The target is a bacterial sulfopyruvate decarboxylase.

Target sequence: MGTYENSRRILEALKEAGISLMASVPDINLKELIELIGQDKEIVHVPVGREEEGIGVCTGAYLAGKRPAILMQNAGLMNSCNALTTTALQFGIPVLLLVYYAGDMGDDAFHMLGLLTEPVLSGLGIKYAVMRDPARVKRDISAAVTSAQASKRPVALVLTRAVL

Starting binder sequence: MTKREKKMKQALELIGALTRAALMYLAWAPRYLEEKDDGKSMEEKAEEYEKIVKRVAKNLKKEIKAFMKRVYKEMEEDDN

The predicted pose of the binder on its target:
């Protein structure tokens, strides 16, 4: 069942929800998903060096008619607060944020990232859900994309190990 | 700097951020179109890029116009 099948499920759900462009930053915890996105013939894959660059590219892609998502670790969310504030939040750009949950309950290596992820999303006014059930991936992604489009705001899905 | 001038400076900074984001995509897109294996000639890909530029410019202009309308309304309320 490993990461490959879970990552494939996520990618197919993103495509079904109409995501047409994905930015990513290298991350060992997202390796399989990033590889699948890079191999996909329909989704435009934009690898970037920093997460805030990915926010900019996604914002521009939306203006080009794409439906954008960005894949990052929660450290990247911390690095992206200014870019999110001054572009996607200010101008109502519905970027889907896929945020890996480093330091989740039971993982003490990155305790502070885990502690601060949901408070930071709440502080930015970004609606989010924490994904813990592989069986709900398709529904959760569809709902998040619909919510972002309807509200004209970014929405986040926090990805735990259970769905990767 | 007056309150009005400070608000206008902040508005220009935000417009700059949105414009930069638009340009980041436009700077990246030509390489994607060139490398895409879709059977199109380089001339067809250049035409596709031109259409993308036009769409981004149209939408960027629309977003800036809507934003500035809100800025002027807020400045009018501050004056009252």
């Amino acid at each position: 069942m490993g990461t490959y099948e879970n990552s494939r499920r996520i990618l197919e759900a993103l495509k079904e929800a109409g995501i047409s462009l994905m930015a990513s930053v290298p991350d060992i915890n997202l390796k399989e998903l990033i590889e699948l996105i890079g191999q996909d013939k329909e989704i435009v894959h934009v690898p970037v060096g920093r997460e805030e660059e990915g926010i900019g590219v996604c914002t521009g892609a939306y203006l080009a008619g794409k439906r954008p998502a960005i894949l990052m670790q929660n450290a990247g969310l911390m690095n992206s607060c200014n870019a999110l504030t001054t572009t996607a939040l200010q101008f109502g750009i519905p970027v889907l944020l896929l945020v890996y949950y480093a330091g989740d309950m039971g993982d003490d290596a990155f305790h502070m990232l885990g502690l601060l992820t949901e408070p930071v999303l709440s502080g930015l006014g970004i609606k989010y859900a924490v994904m813990r059930d592989p069986a709900r991936v398709k529904r959760d992604i569809s709902a998040a994309v619909t919510s972002a489009q309807a509200s004209k705001r970014p929405v986040a899905l926090v990805l735990t190990r259970a769905v990767l | 700097m007056t309150k009005r001038e400070k608000k206008m400076k902040q508005a220009l900074e935000l417009i700059g951020a949105l414009t930069r984001a638009a340009l980041m995509y436009l700077a990246w897109a030509p390489r994607y179109l060139e490398e895409k294996d879709d059977g199109k000639s380089m001339e067809e890909k250049a035409e596709e890029y031109e259409k993308i530029v036009k769409r981004v410019a149209k939408n960027l202009k629309k977003e800036i116009k809507a934003f500035m309308k809100r800025v002027y309304k807020e400045m009018e309320e501050d004056d009252n």

All structures here are predicted, and every verdict on binding is computed from their interfaces rather than measured.

## Design 1: L18I, F67Y

Binder residues L18, in helix 1, and F67, in helix 2, both rest against the target's F91. What happens with L18I and F67Y?

Predicted binding is about the same, so the starting design remains the running best. Both new side chains keep the F91 contact, while I18 also reaches target L63 and Y67 reaches target Q90. Elsewhere, the binder's W28 loses touch with target H45. These conservative swaps probably preserve much the same nonpolar surface.

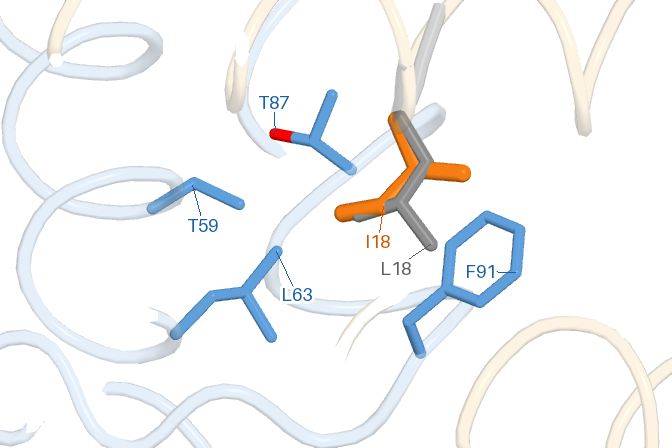
L18I is shown near target T59, L63, T87 and F91, with the old side chain gray, the new one orange and the target's residues blue. In every panel, a dashed line is a polar contact in that particular model; only those that persist from model to model count as bonds in the text.

## Design 2: N59M

In helix 2, the binder's N59 lies against target L63 and hydrogen-bonds to its backbone. How does N59M compare?

It makes no appreciable difference in silico and is not kept. Methionine still touches target L63 but cannot supply the hydrogen bond. A new bond from binder R55 to the backbone of target A64 may compensate.

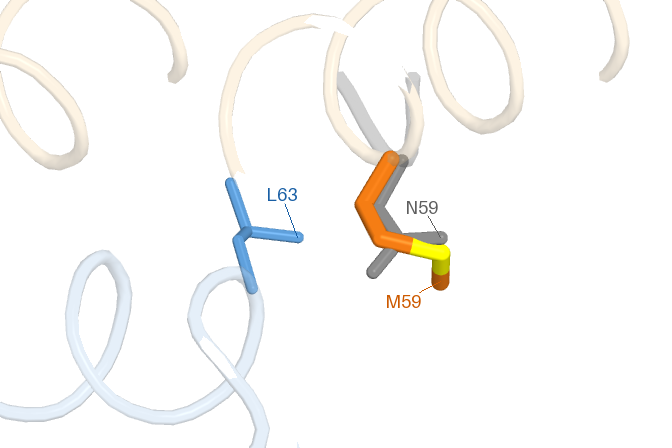
N59M is shown beside target L63.

## Design 3: M24Y, Y25F, F67I

In helix 1, the binder's M24 covers target E53, G56 and V57, and its Y25 covers target L21, G60, A61 and A64. Binder F67 meets target F91. What do M24Y, Y25F and F67I do together?

Predicted binding is far weaker, and the changes are dropped. The binder cannot be placed reliably, so there are no new contacts to read. A rigid ring may fit poorly where flexible methionine lay, or the hydroxyl of Y25 may matter, but no change is isolated.

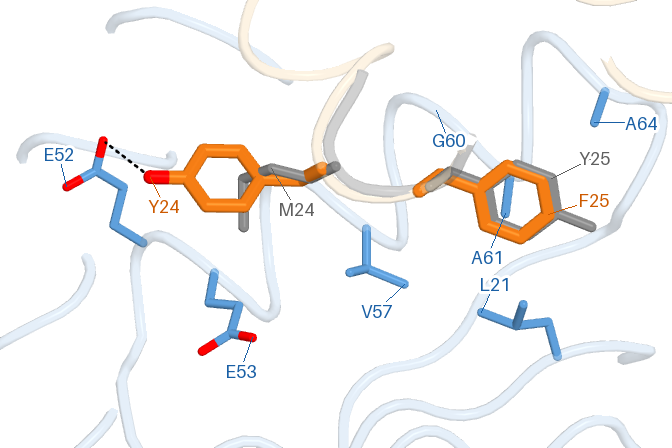
Y25F and M24Y are shown with target L21, E52, E53, V57, G60, A61 and A64.

## Design 4: L14I, A21N

Along helix 1, binder L14 touches target T86, Q90 and F91, while binder A21 sits against target G56 and T59. How does the pair L14I and A21N fare?

It underperforms the running best in silico and is set aside. The model gives no dependable binding position. Alanine facing glycine suggests that the helices approach closely, perhaps too closely for asparagine, although the branched isoleucine could also be responsible.

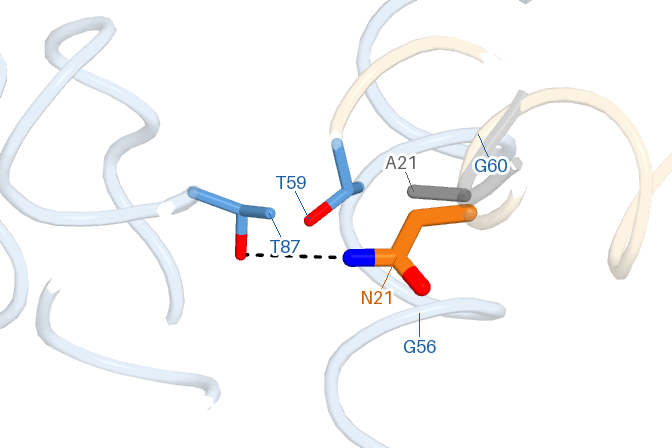
A21N is shown with target G56, T59, G60 and T87.

## Design 5: I15V, A17I

Also in helix 1, binder I15 only grazes target F91, and binder A17 only grazes target T86 and T87. What follows from I15V and A17I?

Predicted binding is essentially unchanged, and neither change is retained. V15 remains marginal to the interface, while I17 now settles against target T86. Extra nonpolar bulk beside this polar threonine seems to bring little.

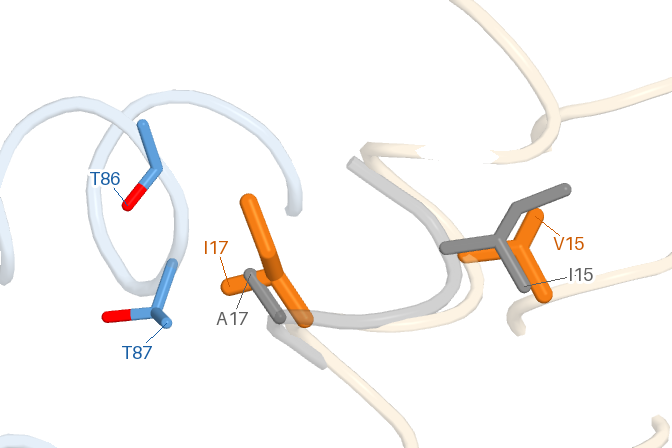
A17I and I15V are shown with target T86 and T87.

## Design 6: Y25R, E63L, F67N

The binder's Y25 spans target L21, G60, A61 and A64. In helix 2, its E63 brushes target L63 and F91, and its F67 leans on F91. What is the effect of Y25R, E63L and F67N?

The combination is computed to be highly unfavorable and is discarded. Its placement on the target is uncertain. Y25R is a plausible cause, since it replaces a ring with a charged group over a nonpolar patch, but the other changes cannot be ruled out.

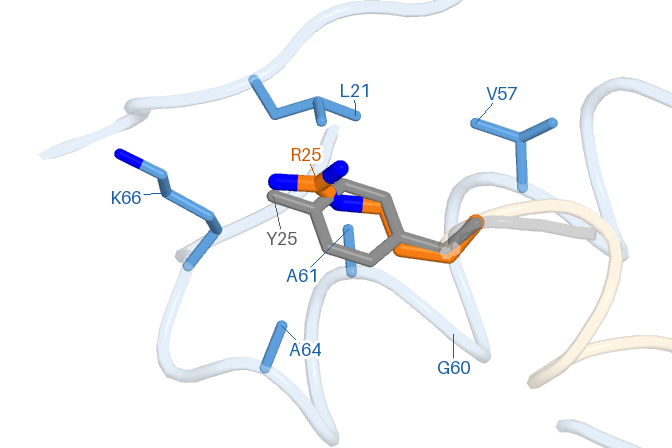
Y25R is shown with target L21, V57, G60, A61, A64 and K66.

## Design 7: L14N, A22L, L60F

Binder L14 contacts target T86, Q90 and F91. Binder A22, in helix 1, lightly touches target G60 and L63, and binder L60, in helix 2, rests on that same leucine. How do L14N, A22L and L60F turn out?

They are predicted to destabilize the complex, so the starting design stays. No trustworthy arrangement emerges. Enlarging both residues beside target L63 might crowd it, though this design cannot separate that effect from L14N.

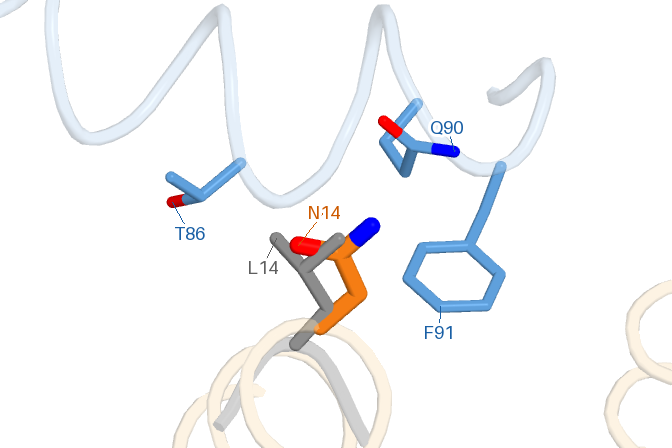
L14N is shown with target T86, Q90 and F91.

## Design 8: A17D

The binder's A17 is just within reach of target T86 and T87. What does A17D do on its own?

Predicted binding is stronger, and this design becomes the running best. D17 lies against target T86 and hydrogen-bonds to it, while binder L60 loosens its contact with target L63. A carboxylate is a good partner for a threonine hydroxyl, which may explain why aspartate helps where the isoleucine of design 5 brought no evident gain.

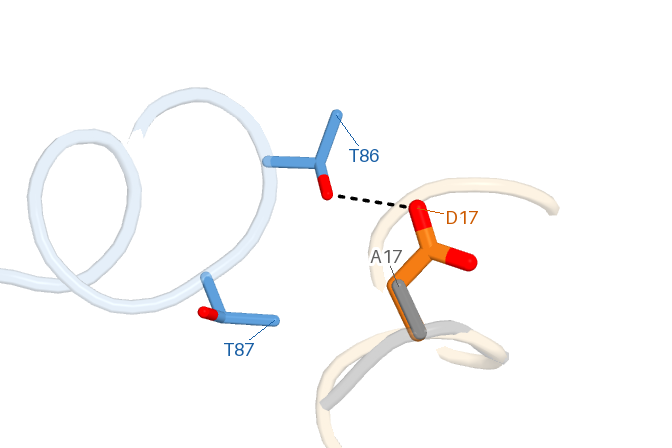
A17D is shown with target T86 and T87.

## Design 9: Y25Q

With D17 in place, binder Y25 still lies across target L21, G60, A61 and A64. How does Y25Q compare?

It underperforms by a wide margin in silico and is not kept. The model no longer settles on a position for the binder. This lone change shows that position 25 matters, probably because a broad ring covers the small glycine and alanines better than a slender, polar side chain. Phenylalanine also appeared in a poorly ranked design, though with other changes, so a ring alone may not suffice.

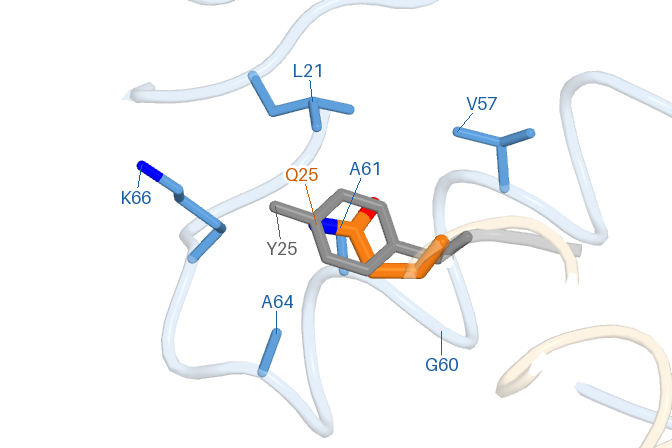
Y25Q is shown with target L21, V57, G60, A61, A64 and K66.

## Design 10: R55Y, N59H, L60V

In helix 2, binder R55 touches target A64 and G65, binder N59 hydrogen-bonds to the backbone of target L63, and binder L60 skims that leucine. What comes of R55Y, N59H and L60V?

Predicted binding is much weaker, and the running best stands. The modelled complex is too uncertain to yield contacts. Rigid rings may follow the end of this target helix less well than the original side chains, but the blame cannot be divided.

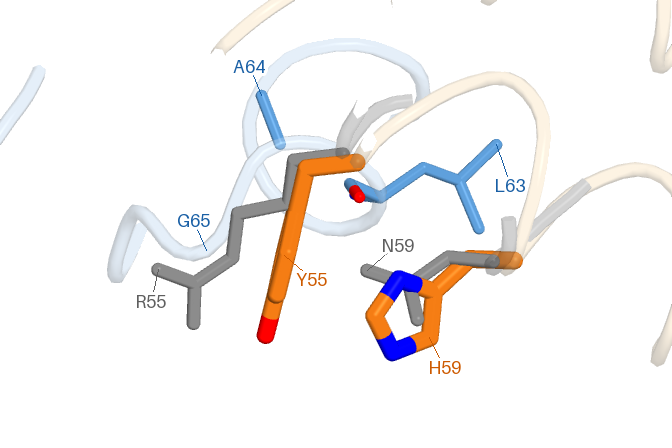
R55Y and N59H are shown with target L63, A64 and G65.

## Design 11: R55F

Binder R55 extends over target A64 and the loop residue G65. What happens when R55F is the only change?

It is computed to be strongly unfavorable and is dropped. F55 keeps the contact with target A64 but loses G65, a small difference that hardly explains so large an effect. Arginine's flexibility and polar tip may suit the exposed backbone here, which would also fit the result with tyrosine in design 10.

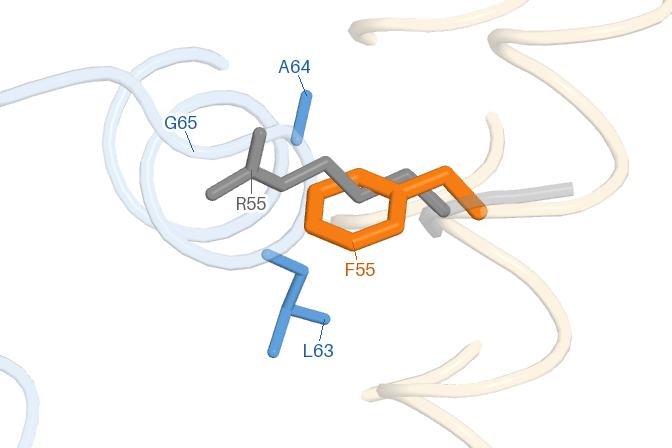
R55F is shown with target L63, A64 and G65.

## Design 12: L14N, E50L, E63K

Binder L14 lies against target T86, Q90 and F91. In helix 2, binder E50 has no lasting target contact, and binder E63 grazes target L63 and F91. How do L14N, E50L and E63K fare?

Together they are predicted to stabilize the complex, and all join D17 in the running best. K63 hydrogen-bonds to the backbone of target F91 and G92, N14 retains only F91, and L50 stays off the interface. Binder L60 regains target L63 and binder F67 reaches target Q90, although D17 loses its bond to target T86.

Lysine can donate hydrogen bonds to backbone carbonyls, which glutamate cannot, so E63K is a likely but unproven contributor. L14N also appeared in design 7, so its companions evidently matter.

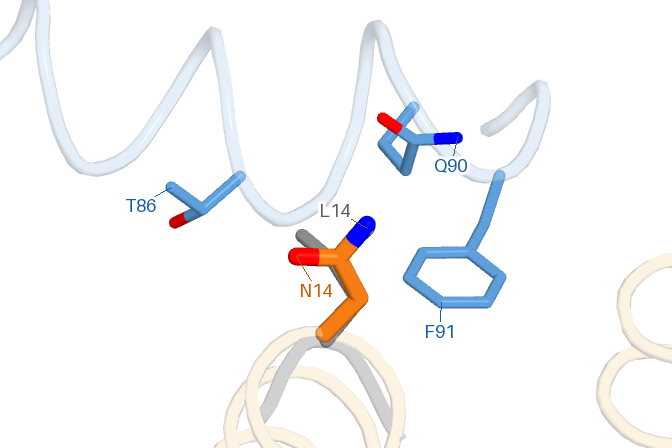
L14N is shown with target T86, Q90 and F91.

## Design 13: N59M, F67M

Binder N59 still bonds to the backbone of target L63, and binder F67 now touches target Q90 and F91. What is the result of N59M with F67M?

The pair underperforms in silico and is left behind. M59 touches target L63 without the hydrogen bond, M67 keeps only target F91, and binder L60 slips off target L63. Binder N14 and D17 gain bonds to target Q90 and T86, respectively, apparently without making up the loss. N59M alone was neutral, which casts suspicion on F67M, but that test used a different background.

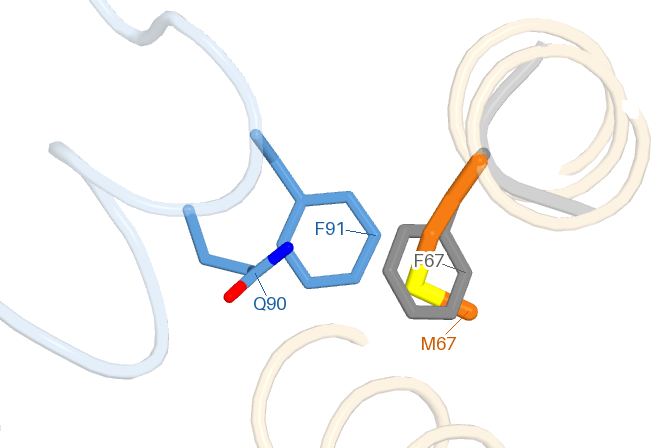
F67M is shown with target Q90 and F91.

## Design 14: K7R, W28F, P30A, F67N

In helix 1, binder K7 and P30 make no steady target contact, while W28 rests on V44 and V46 in a target strand. Binder F67 meets target Q90 and F91. What do K7R, W28F, P30A and F67N do?

Predicted binding is stronger, and all four are carried forward. F28 covers the same valines, and N67 hydrogen-bonds to target Q90 while still touching F91. Binder N14 also bonds to Q90, and D17 recovers its bond to target T86. R7 and A30 remain off the interface.

The amides plausibly suit the target's glutamine, and removing a proline may steady helix 1, but no change can claim the credit alone. F67N is at least tolerated here, which adds to the suspicion on Y25R in design 6.

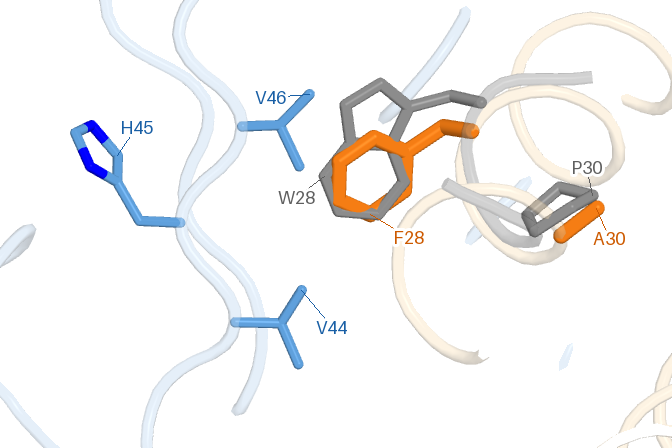
W28F and P30A are shown with target V44, H45 and V46.

## Design 15: N14K, L18A, R70Y

Binder N14 bonds to target Q90 and touches F91, binder L18 lies against target L63 and F91, and binder R70, in helix 2, bonds to the backbone of Q90. How do N14K, L18A and R70Y compare?

They are predicted to destabilize the complex greatly, and none is kept. K14 only brushes target F91, A18 keeps F91 but loses L63, and Y70 leaves the interface. Binder D17 also loses its bond to target T86, and binder K63 its contact with target I93. The combined loss of hydrogen bonds and nonpolar contact around Q90 and F91 probably accounts for the decline.

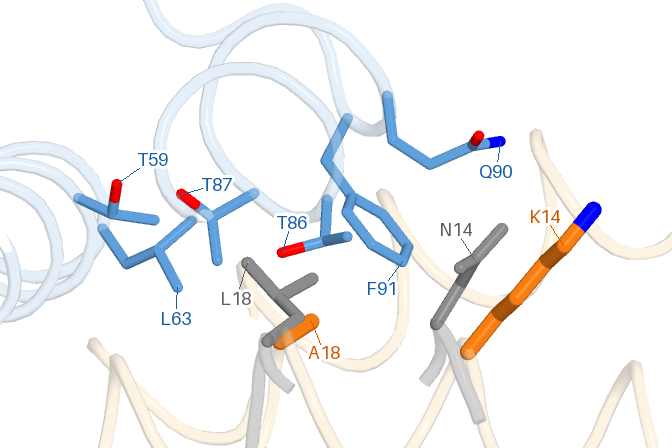
L18A and N14K are shown with target T59, L63, T86, T87, Q90 and F91.

## Design 16: G16K, M42K

Neither binder G16, in helix 1, nor binder M42, in helix 2, touches the target consistently. What is the effect of G16K and M42K?

This design outperforms the running best in silico and replaces it. Neither lysine makes a steady target contact, so the contacts offer no explanation. Lysine favors a helix more than glycine does and tolerates water better than methionine, so the benefit may lie within the binder itself.

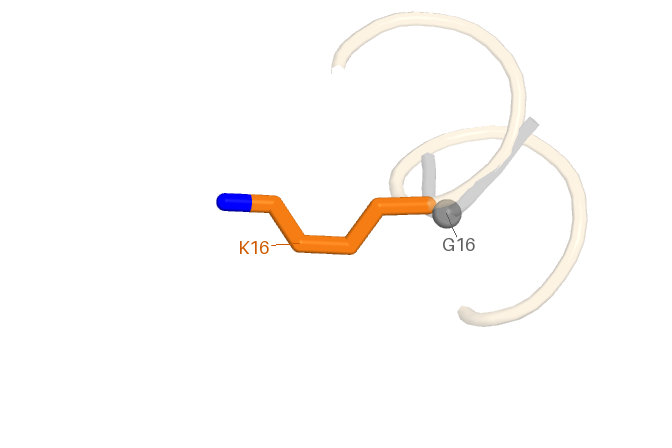
G16K is shown with no target residue close enough to be drawn.

## What the predictions favor

Design 16 is the best overall, with a confidently modelled interface and far stronger predicted binding than the start. It carries K7R, L14N, G16K, A17D, W28F, P30A, M42K, E50L, E63K and F67N.

Final binder sequence: MTKREKRMKQALENIKDLTRAALMYLAFAARYLEEKDDGKSKEEKAEEYLKIVKRVAKNLKKKIKANMKRVYKEMEEDDN

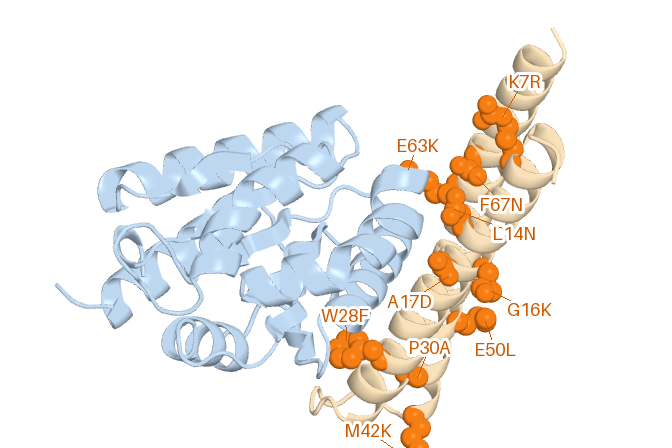
The whole final complex is shown with the target pale blue, the binder pale orange and the side chains that differ from the start as orange spheres.

The predictions favor a largely nonpolar core along binder helix 1, with a small A21 against target G56 and T59, M24 over target E53, G56 and V57, and Y25 across target L21, G60, A61 and A64. Aromatic F28 and Y32 cover the target strand at V44, and L18 meets target F91. From helix 2, V56 and L60 lie against target L63, N59 bonds to its backbone, and R55 reaches target A64.

Around target T86 and Q90 to G92, the predictions favor hydrogen-bonding partners. Binder D17 pairs with T86, N14 and N67 with Q90, and K63 and R70 with the nearby backbone. Of these, only D17 shows its benefit as a lone change.

The clearest things to avoid are glutamine at binder position 25 and phenylalanine at 55. With less certainty, because the changes came in groups, the predictions also discourage other replacements for Y25, larger side chains at binder positions 21, 22, 24 and 60, and stripping away the contacts around target Q90 and F91.